Minibinder design against L-rhamnose mutarotase

A tryptophan, set in a helix among other aromatic and aliphatic residues, is the most distinctive feature of this site on L-rhamnose mutarotase from Actinomycetes. The binder is a helical protein of 90 residues. All structures and verdicts on binding here come from computation, and none has been measured.

Target sequence: MTRYCFQLQVRPDRIDEYVEAHAAVWPDMVAALADTGWHNYSLFLRRDGLLIGYVESDDLAAAQRAMAATEVNERWQAAMGGFFEDLDVPPDEGFLLLDEVFHLEDQLPATHPASTRSTPSSTSRTKDPS

Starting binder: GLSEEEERRRRREQMVELYDILEELRKEIDELGDLFSPEEKREIKKILQRIQFYFFMMFFHGPPGSGKFIEAIKSLLEALAEIIKKKKSQ

Modelled complex:
Amino acid sequence: MTRYCFQLQVRPDRIDEYVEAHAAVWPDMVAALADTGWHNYSLFLRRDGLLIGYVESDDLAAAQRAMAATEVNERWQAAMGGFFEDLDVPPDEGFLLLDEVFHLEDQLPATHPASTRSTPSSTSRTKDPS
Amino acid sequence: GLSEEEERRRRREQMVELYDILEELRKEIDELGDLFSPEEKREIKKILQRIQFYFFMMFFHGPPGSGKFIEAIKSLLEALAEIIKKKKSQ
């Protein structure tokens, strides 16, 4: 599963509105995201409107295609119209997707105790007398 | 001029069509694999990254009223197809 981080800019005059719209996202929109492969999806907002998104996906392009085919995503896009500033930047400037420069578990030896805390332990024995 | 619903459906269908074209081209790139030179691989990677950015912007910026992101994606897909076509003719 790959980690993605992106940034957007919410219009300064609509920040409170944006926050309110995400307090209770439509149930069918939430379900569509979950059903199309968006995992650990979080949005973080700085007071000046900088929005940082984090998501994990096995295939983000496939997840985006599946969402693009849904009617609920189209209704959501219509409702979200006008919240973001247009970014008139050249496509090779890279402002939208951010590079990952560090991930702890990639550099943690497998024998380190913390390397097992982030992994579900489905086979832990309840008792080991040996 | 038609209803708002029909325009939204047309855009939705256009988006899916563009993604399907991308997937087909990615399969062809994978089939050709190491037949691409390092320079060709770098060019393909840049084009793919740009396509991904434009799809991502469309996903988050709401209905674009304009076709500029769609036209950018189309232009980049054409560039990718030309690279593939050129390699297949070698």

Each round makes replacements in the parent sequence, meaning the best binder so far, and is judged against it.

Round 1. Changing aspartate 20 to glutamate, arginine 50 to methionine and proline 63 to serine is predicted to be harmful. In the parent, Asp20 in helix 1 forms a salt bridge with target Arg65, Arg50 in helix 2 forms another with target Asp92, and the loop residue Pro63 rests against target Gln77 and Ala78. The variant cannot be placed reliably. Losing a charge pair or loosening the loop could be responsible, but the effects cannot be separated.

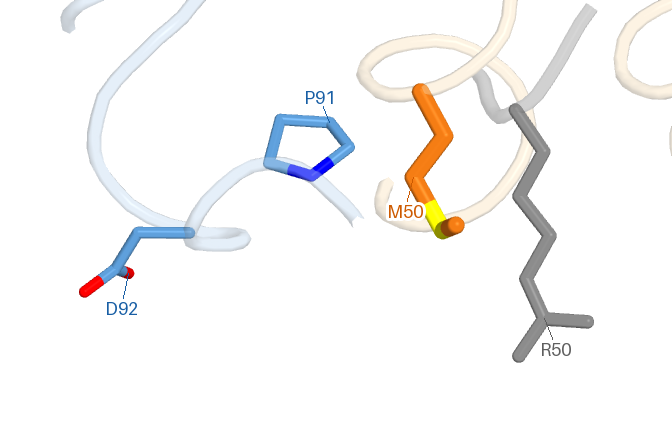
Arginine 50 to methionine near target Pro91 and Asp92, with the old side chain in gray, the new one in orange and target residues in blue. These views use one predicted model apiece and draw its polar contacts as dashes; some don't hold up in repeat predictions, and the text doesn't count them.

Round 2. With tyrosine 54 to phenylalanine, phenylalanine 55 to lysine and phenylalanine 56 to asparagine, all in helix 2, predicted affinity falls. The parent's Tyr54 meets target Pro91, Phe55 grazes target Gln64, and Phe56 lies among target Phe6, Leu60, Leu96 and Leu97. No dependable binding mode emerges. A small polar asparagine seems ill suited to that greasy patch, though it is not tested alone.

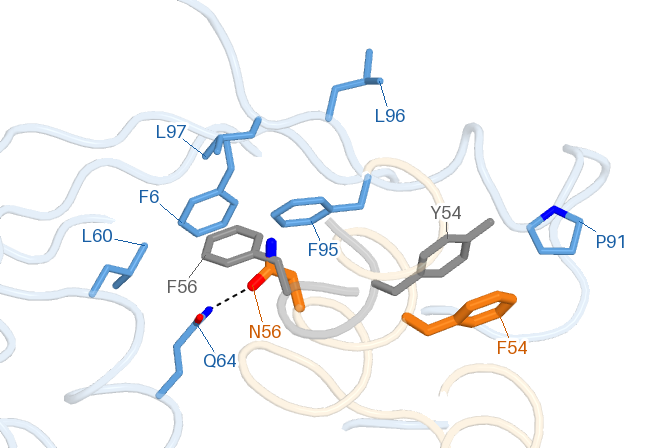
Phenylalanine 56 to asparagine and tyrosine 54 to phenylalanine, with target Phe6, Leu60, Pro91, Leu96 and Leu97.

Round 3. A variant combining arginine 9 to leucine, tyrosine 19 to tryptophan and methionine 57 to tyrosine is predicted to bind more weakly. In the parent's helix 1, Arg9 has a backbone hydrogen bond to target Glu74 and Tyr19 lies against target Ala61 and Arg65. Met57 in helix 2 touches target Leu96. The larger rings may be hard to accommodate, but the variant's position is too uncertain to tell.

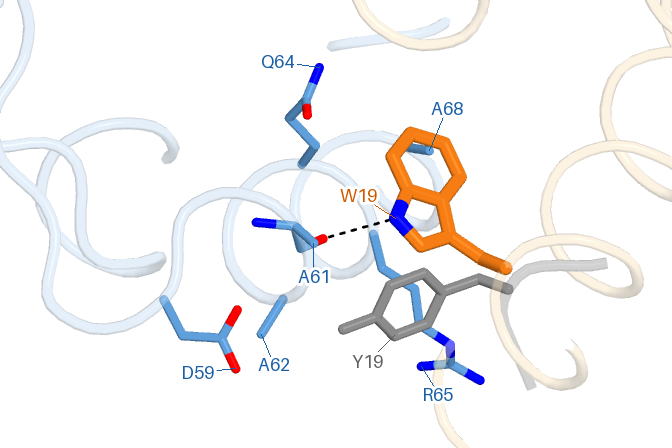
Tyrosine 19 to tryptophan beside target Ala61, Gln64 and Arg65.

Round 4. Arginine 12 to proline, histidine 61 to phenylalanine and glycine 62 to proline are together predicted to be very harmful. The binder's Arg12 pairs with target Glu74, and its loop residue His61 contacts target Phe84 and Glu85. Proline removes that charge, tends to break helices and restricts a loop where glycine allows freedom. Any of these could explain why the variant finds no convincing placement.

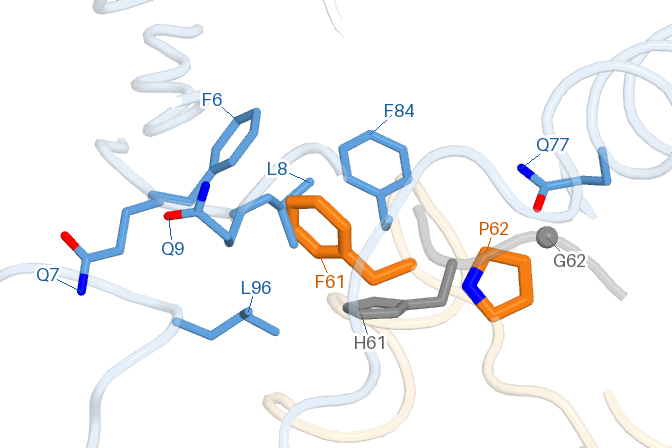
Histidine 61 to phenylalanine and glycine 62 to proline near target Phe6, Leu8, Gln77 and Phe84, with the variant laid onto the parent's pose.

Round 5. On changing glutamine 49 to lysine, predicted affinity rises. This helix 2 position goes from having no lasting target contact to brushing target Asp99. A positive charge near that carboxylate is plausibly favorable, although so light a contact is a thin explanation. Lys49 joins the parent sequence.

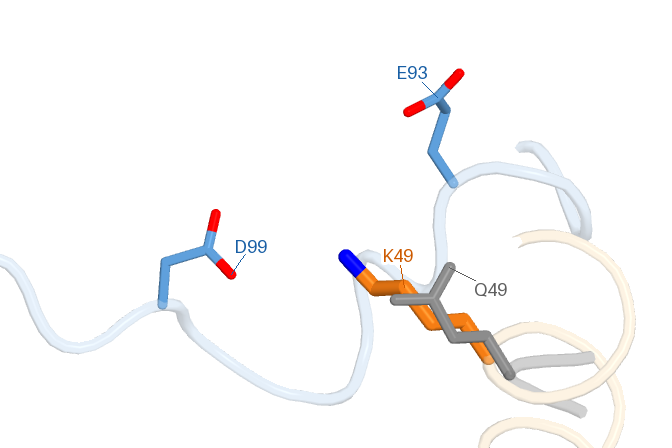
Glutamine 49 to lysine, with target Glu93 and Asp99.

Round 6. Replacing glutamate 5 to asparagine, glutamine 52 to phenylalanine and lysine 68 to leucine gives a binder predicted to bind far more weakly. In the parent, Glu5 in helix 1 only skims target Glu74, Gln52 in helix 2 lies against target Leu97, and Lys68 in helix 3 forms a salt bridge with target Asp86. Leucine cannot keep that bridge, and phenylalanine may crowd its surroundings. With no trustworthy model of the complex, the cause stays open.

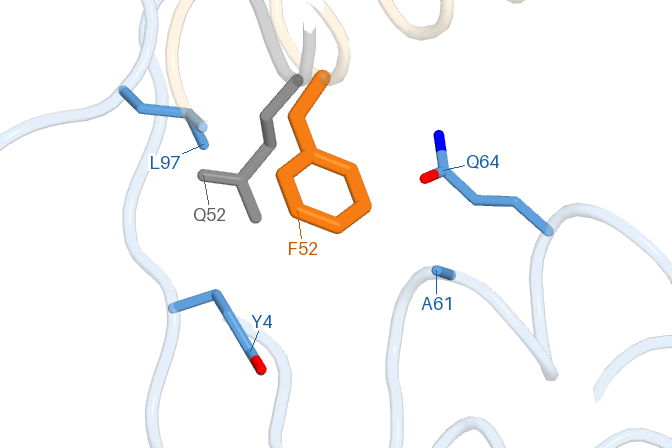
Glutamine 52 to phenylalanine among target Tyr4, Ala61, Gln64 and Leu97.

Round 7. The single loop replacement phenylalanine 60 to leucine makes predicted affinity fall sharply. The binder's ring contacts target Phe6, Leu8 and Phe84, whereas leucine reaches only the first two. Binder Arg50 and Tyr54 also leave target Pro91, and a few new contacts elsewhere do not compensate. Hydrophobicity alone appears insufficient here, and the size and flat face of the ring probably matter.

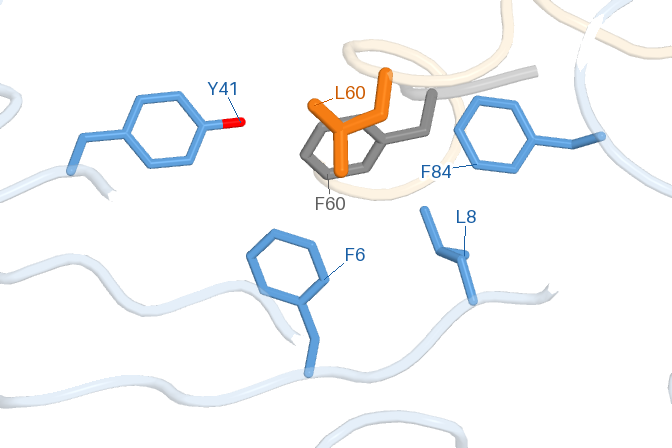
Phenylalanine 60 to leucine, with target Phe6, Leu8, Tyr41 and Phe84.

Round 8. Tyrosine 19 to histidine, phenylalanine 53 to glutamine and phenylalanine 59 to leucine are jointly predicted to be helpful. His19 keeps the contacts with target Gln64 and Arg65. In helix 2, Gln53 trades target Leu96 for Phe95 and Leu97, and hydrogen bonds to the backbone of the latter, which a phenylalanine side chain cannot do. The loop's Leu59 retains target Trp38 and Met67 but gives up Gln64 and a backbone bond to Gln77. The binder shifts as a whole, bringing its Phe56 to target Tyr4 and its Phe60 to target His22. Smaller side chains may permit this reseating, but none can be credited individually. All three are carried forward.

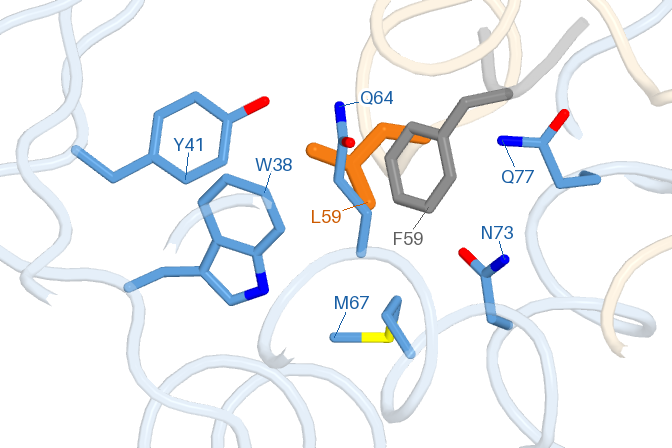
Phenylalanine 59 to leucine, with target Trp38, Gln64, Met67 and Gln77.

Round 9. With glutamate 23 to aspartate, lysine 68 to tyrosine and leucine 77 to glutamine, the binder is predicted to bind more tightly. Asp23 in helix 1 loses touch with target Ala61. In helix 3, position 68, which by now has no stable contact, gains a glancing one with target Asp92, while position 77 stays off the interface. Binder Arg12 adds contact with target Glu74, and binder Phe56 with target Val55. The replaced residues' own contacts do not explain the gain, which may be indirect. The parent sequence takes all three.

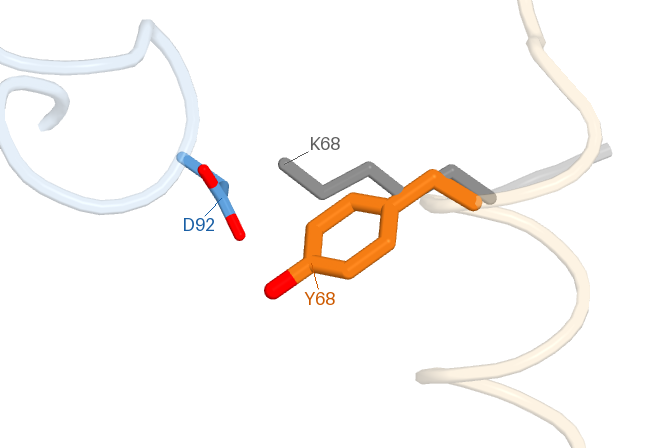
Lysine 68 to tyrosine beside target Asp92.

Round 10. Predicted affinity falls after leucine 22 to phenylalanine, glutamine 52 to leucine and histidine 61 to leucine. The parent's His61 now nestles against target Phe6, Leu8 and Leu43, with a side-chain hydrogen bond to Tyr41 and a backbone one to Tyr18. Leu61 lies instead against target Phe84 and Pro91. Leu52 can bond to target Gln64 only through its backbone, and Phe22 in helix 1 picks up target Ala61. New salt bridges to target Arg65 and Asp59 apparently fail to offset the losses.

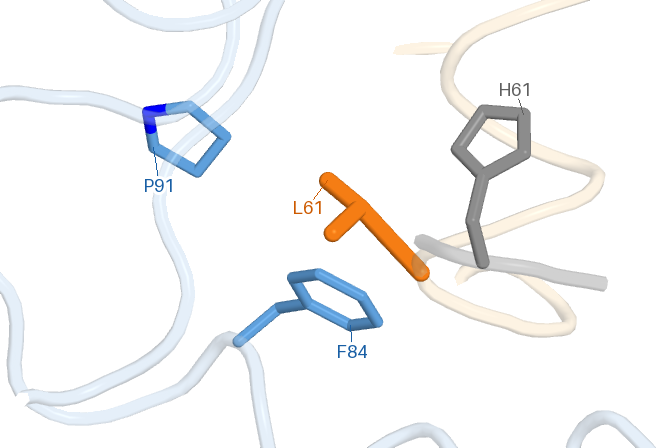
Histidine 61 to leucine near target Phe84 and Pro91, with the old binder laid onto the new pose.

Round 11. Histidine 61 to leucine alone is predicted to be very harmful. Leucine loses both hydrogen bonds and touches only target Phe84, and neighboring binder Phe60 slips from target His22 and Val25 toward Phe6 and Leu8. Histidine probably fixes the loop in place by fitting a nonpolar recess while offering a polar partner to the target's Tyr41 hydroxyl.

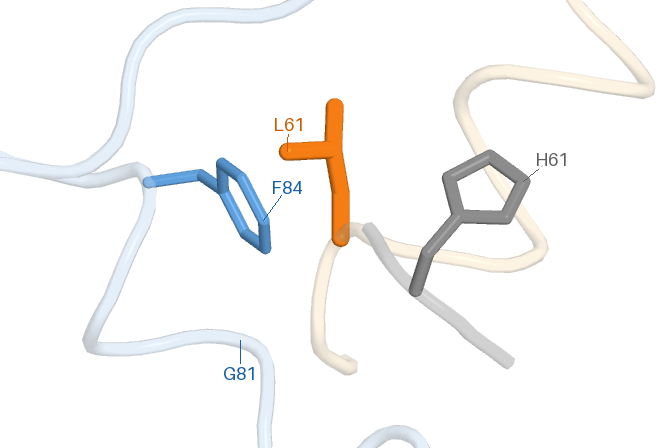
Histidine 61 to leucine near target Gly81 and Phe84, with the old binder laid onto the new pose.

Round 12. For glutamine 52 to leucine by itself, predicted affinity drops steeply. The glutamine lies against target Leu60 and hydrogen bonds to Gln64, while leucine moves to Ala61 and makes only a backbone bond. Binder Phe56 loses target Tyr4, and binder Phe60 loses His22 and Val25, despite new salt bridges to target Asp92 and Asp99. The amide may help align helix 2. This replacement and that of round 11 each cost more alone than the combination in round 10, so the effects do not simply add.

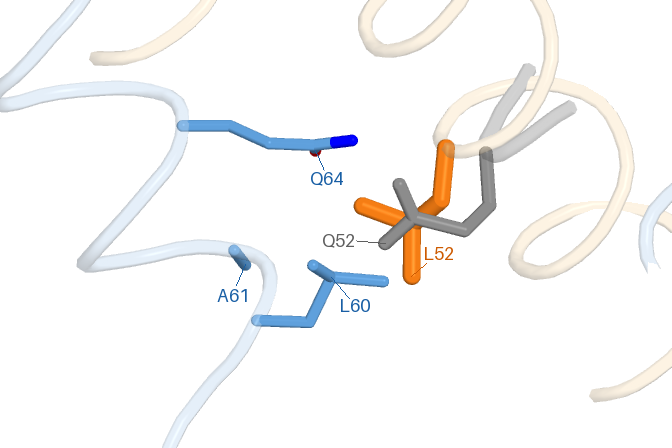
Glutamine 52 to leucine, with target Leu60, Ala61 and Gln64.

Round 13. The set of lysine 45 to alanine, phenylalanine 60 to methionine and alanine 72 to lysine is predicted to bind much more weakly. The parent's Phe60 fills a pocket of target His22, Val25, Met29, Leu33, Tyr41, Leu43 and Trp76, and its backbone hydrogen bonds to that tryptophan. Met60 merely grazes target Tyr41 and Met80, and binder His61 leaves target Phe6 and Leu8. Position 45 makes no steady contact either way, and Lys72 only brushes target Asp88. Loss of the ring is the likeliest cause, consistent with round 7.

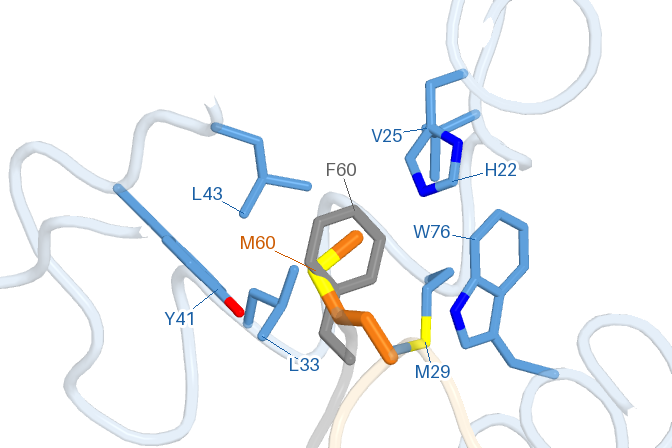
Phenylalanine 60 to methionine, with target His22, Val25, Met29, Leu33, Tyr41, Leu43 and Trp76.

Round 14. Arginine 8 to alanine, valine 16 to leucine and lysine 45 to alanine bring a large fall in predicted affinity. In helix 1, Ala8 hardly reaches target Glu74, which the arginine lies against. Val16 covers target Ala68 and Ala69, but Leu16 keeps only Ala69. Position 45 remains away from the target. The binder's Gln52 also loses its bond to target Gln64, suggesting that disturbing helix 1 may unsettle the rest.

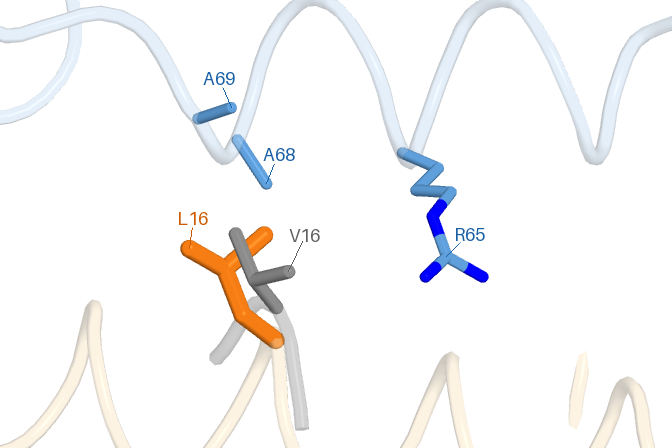
Valine 16 to leucine, with target Arg65, Ala68 and Ala69.

Round 15. Combining glutamine 14 to glutamate, valine 16 to leucine and histidine 61 to leucine is predicted to be strongly harmful. Position 14 stays clear of the target. Leu16 again loses target Ala68, though it adds a backbone bond to Arg65. Leu61 abandons the histidine's recess for target Gln77, Phe84 and Pro91. Round 11 suggests that this last replacement could account for the result alone.

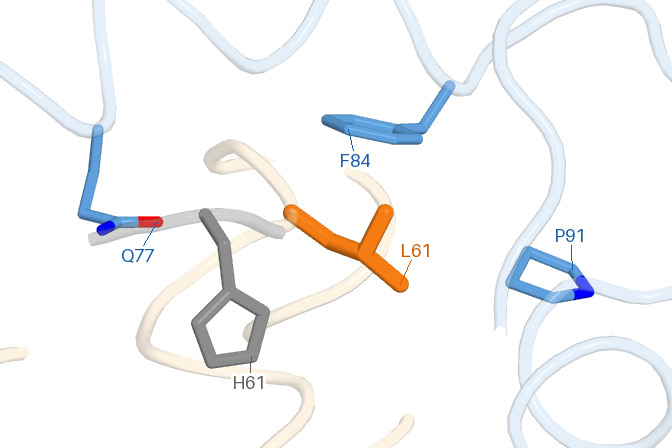
Histidine 61 to leucine near target Gln77, Phe84 and Pro91, with the old binder laid onto the new pose.

Round 16. After histidine 19 to phenylalanine, proline 64 to leucine and phenylalanine 69 to leucine, much weaker binding is predicted. Phe19 keeps target Gln64 and Arg65 and adds Ala68. The loop's position 64 moves from target Gln77 and Gly81 to Phe84, Glu85 and Pro91. In helix 3, Leu69 loses the ring's hold on target Pro91 and Asp92. Binder Phe60 also leaves target His22 and Val25, perhaps because the loop is less well shaped or supported.

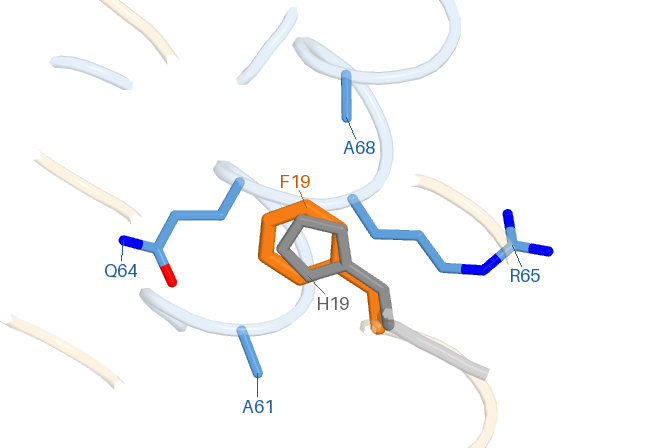
Histidine 19 to phenylalanine, with target Gln64, Arg65 and Ala68.

Round 17. Glycine 65 to lysine lowers predicted affinity greatly. This loop glycine just skims target Gln77, and lysine makes no lasting contact, which is too small a difference to explain the result. However, binder Phe60 loses target His22, Arg12 loses its close contact with Glu74, and Arg50 loses its bond to the Asp92 backbone. The loop may need a backbone conformation that glycine adopts more easily.

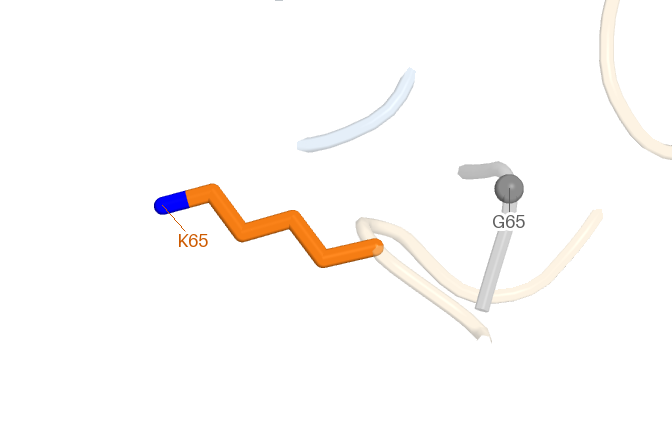
Glycine 65 to lysine, with the old binder laid onto the new pose and no target residue close enough to draw.

The best design is that of round 9, which carries Lys49, His19, Gln53, Leu59, Asp23, Tyr68 and Gln77. It is predicted to bind far more tightly than the starting binder, with a confidently modelled interface.

Final binder: GLSEEEERRRRREQMVELHDILDELRKEIDELGDLFSPEEKREIKKILKRIQQYFFMMLFHGPPGSGYFIEAIKSLQEALAEIIKKKKSQ

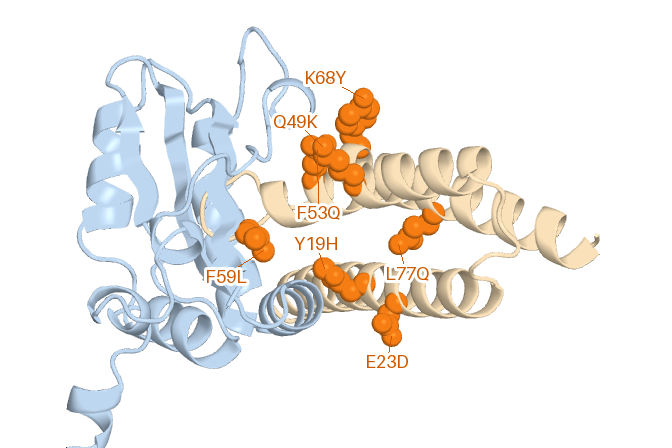
The whole final complex, with the target in pale blue, the binder in pale orange and side chains that differ from the start as orange spheres.

For this target, the predictions favor a loop that presents an aromatic ring at binder position 60 to the pocket around target Trp76, a histidine at 61 to bond with target Tyr41, and a glycine at 65. In helix 2 they favor a glutamine at 52 facing target Gln64. Less firmly, they favor a lysine at 49 and a phenylalanine at 56 for the patch around target Phe6, Leu60 and Leu97.

Supporting contacts, not tested singly, come from binder Arg8 and Arg12 at target Glu74, Asp20 at target Arg65, compact Val16 over target Ala68 and Ala69, Gln53 at target Phe95 and Leu97, and Phe69 at target Pro91 and Asp92. The predictions argue against leucine at binder positions 52, 60 or 61, against lysine at 65, and against gaining peripheral salt bridges at the cost of the loop's fit in the pocket.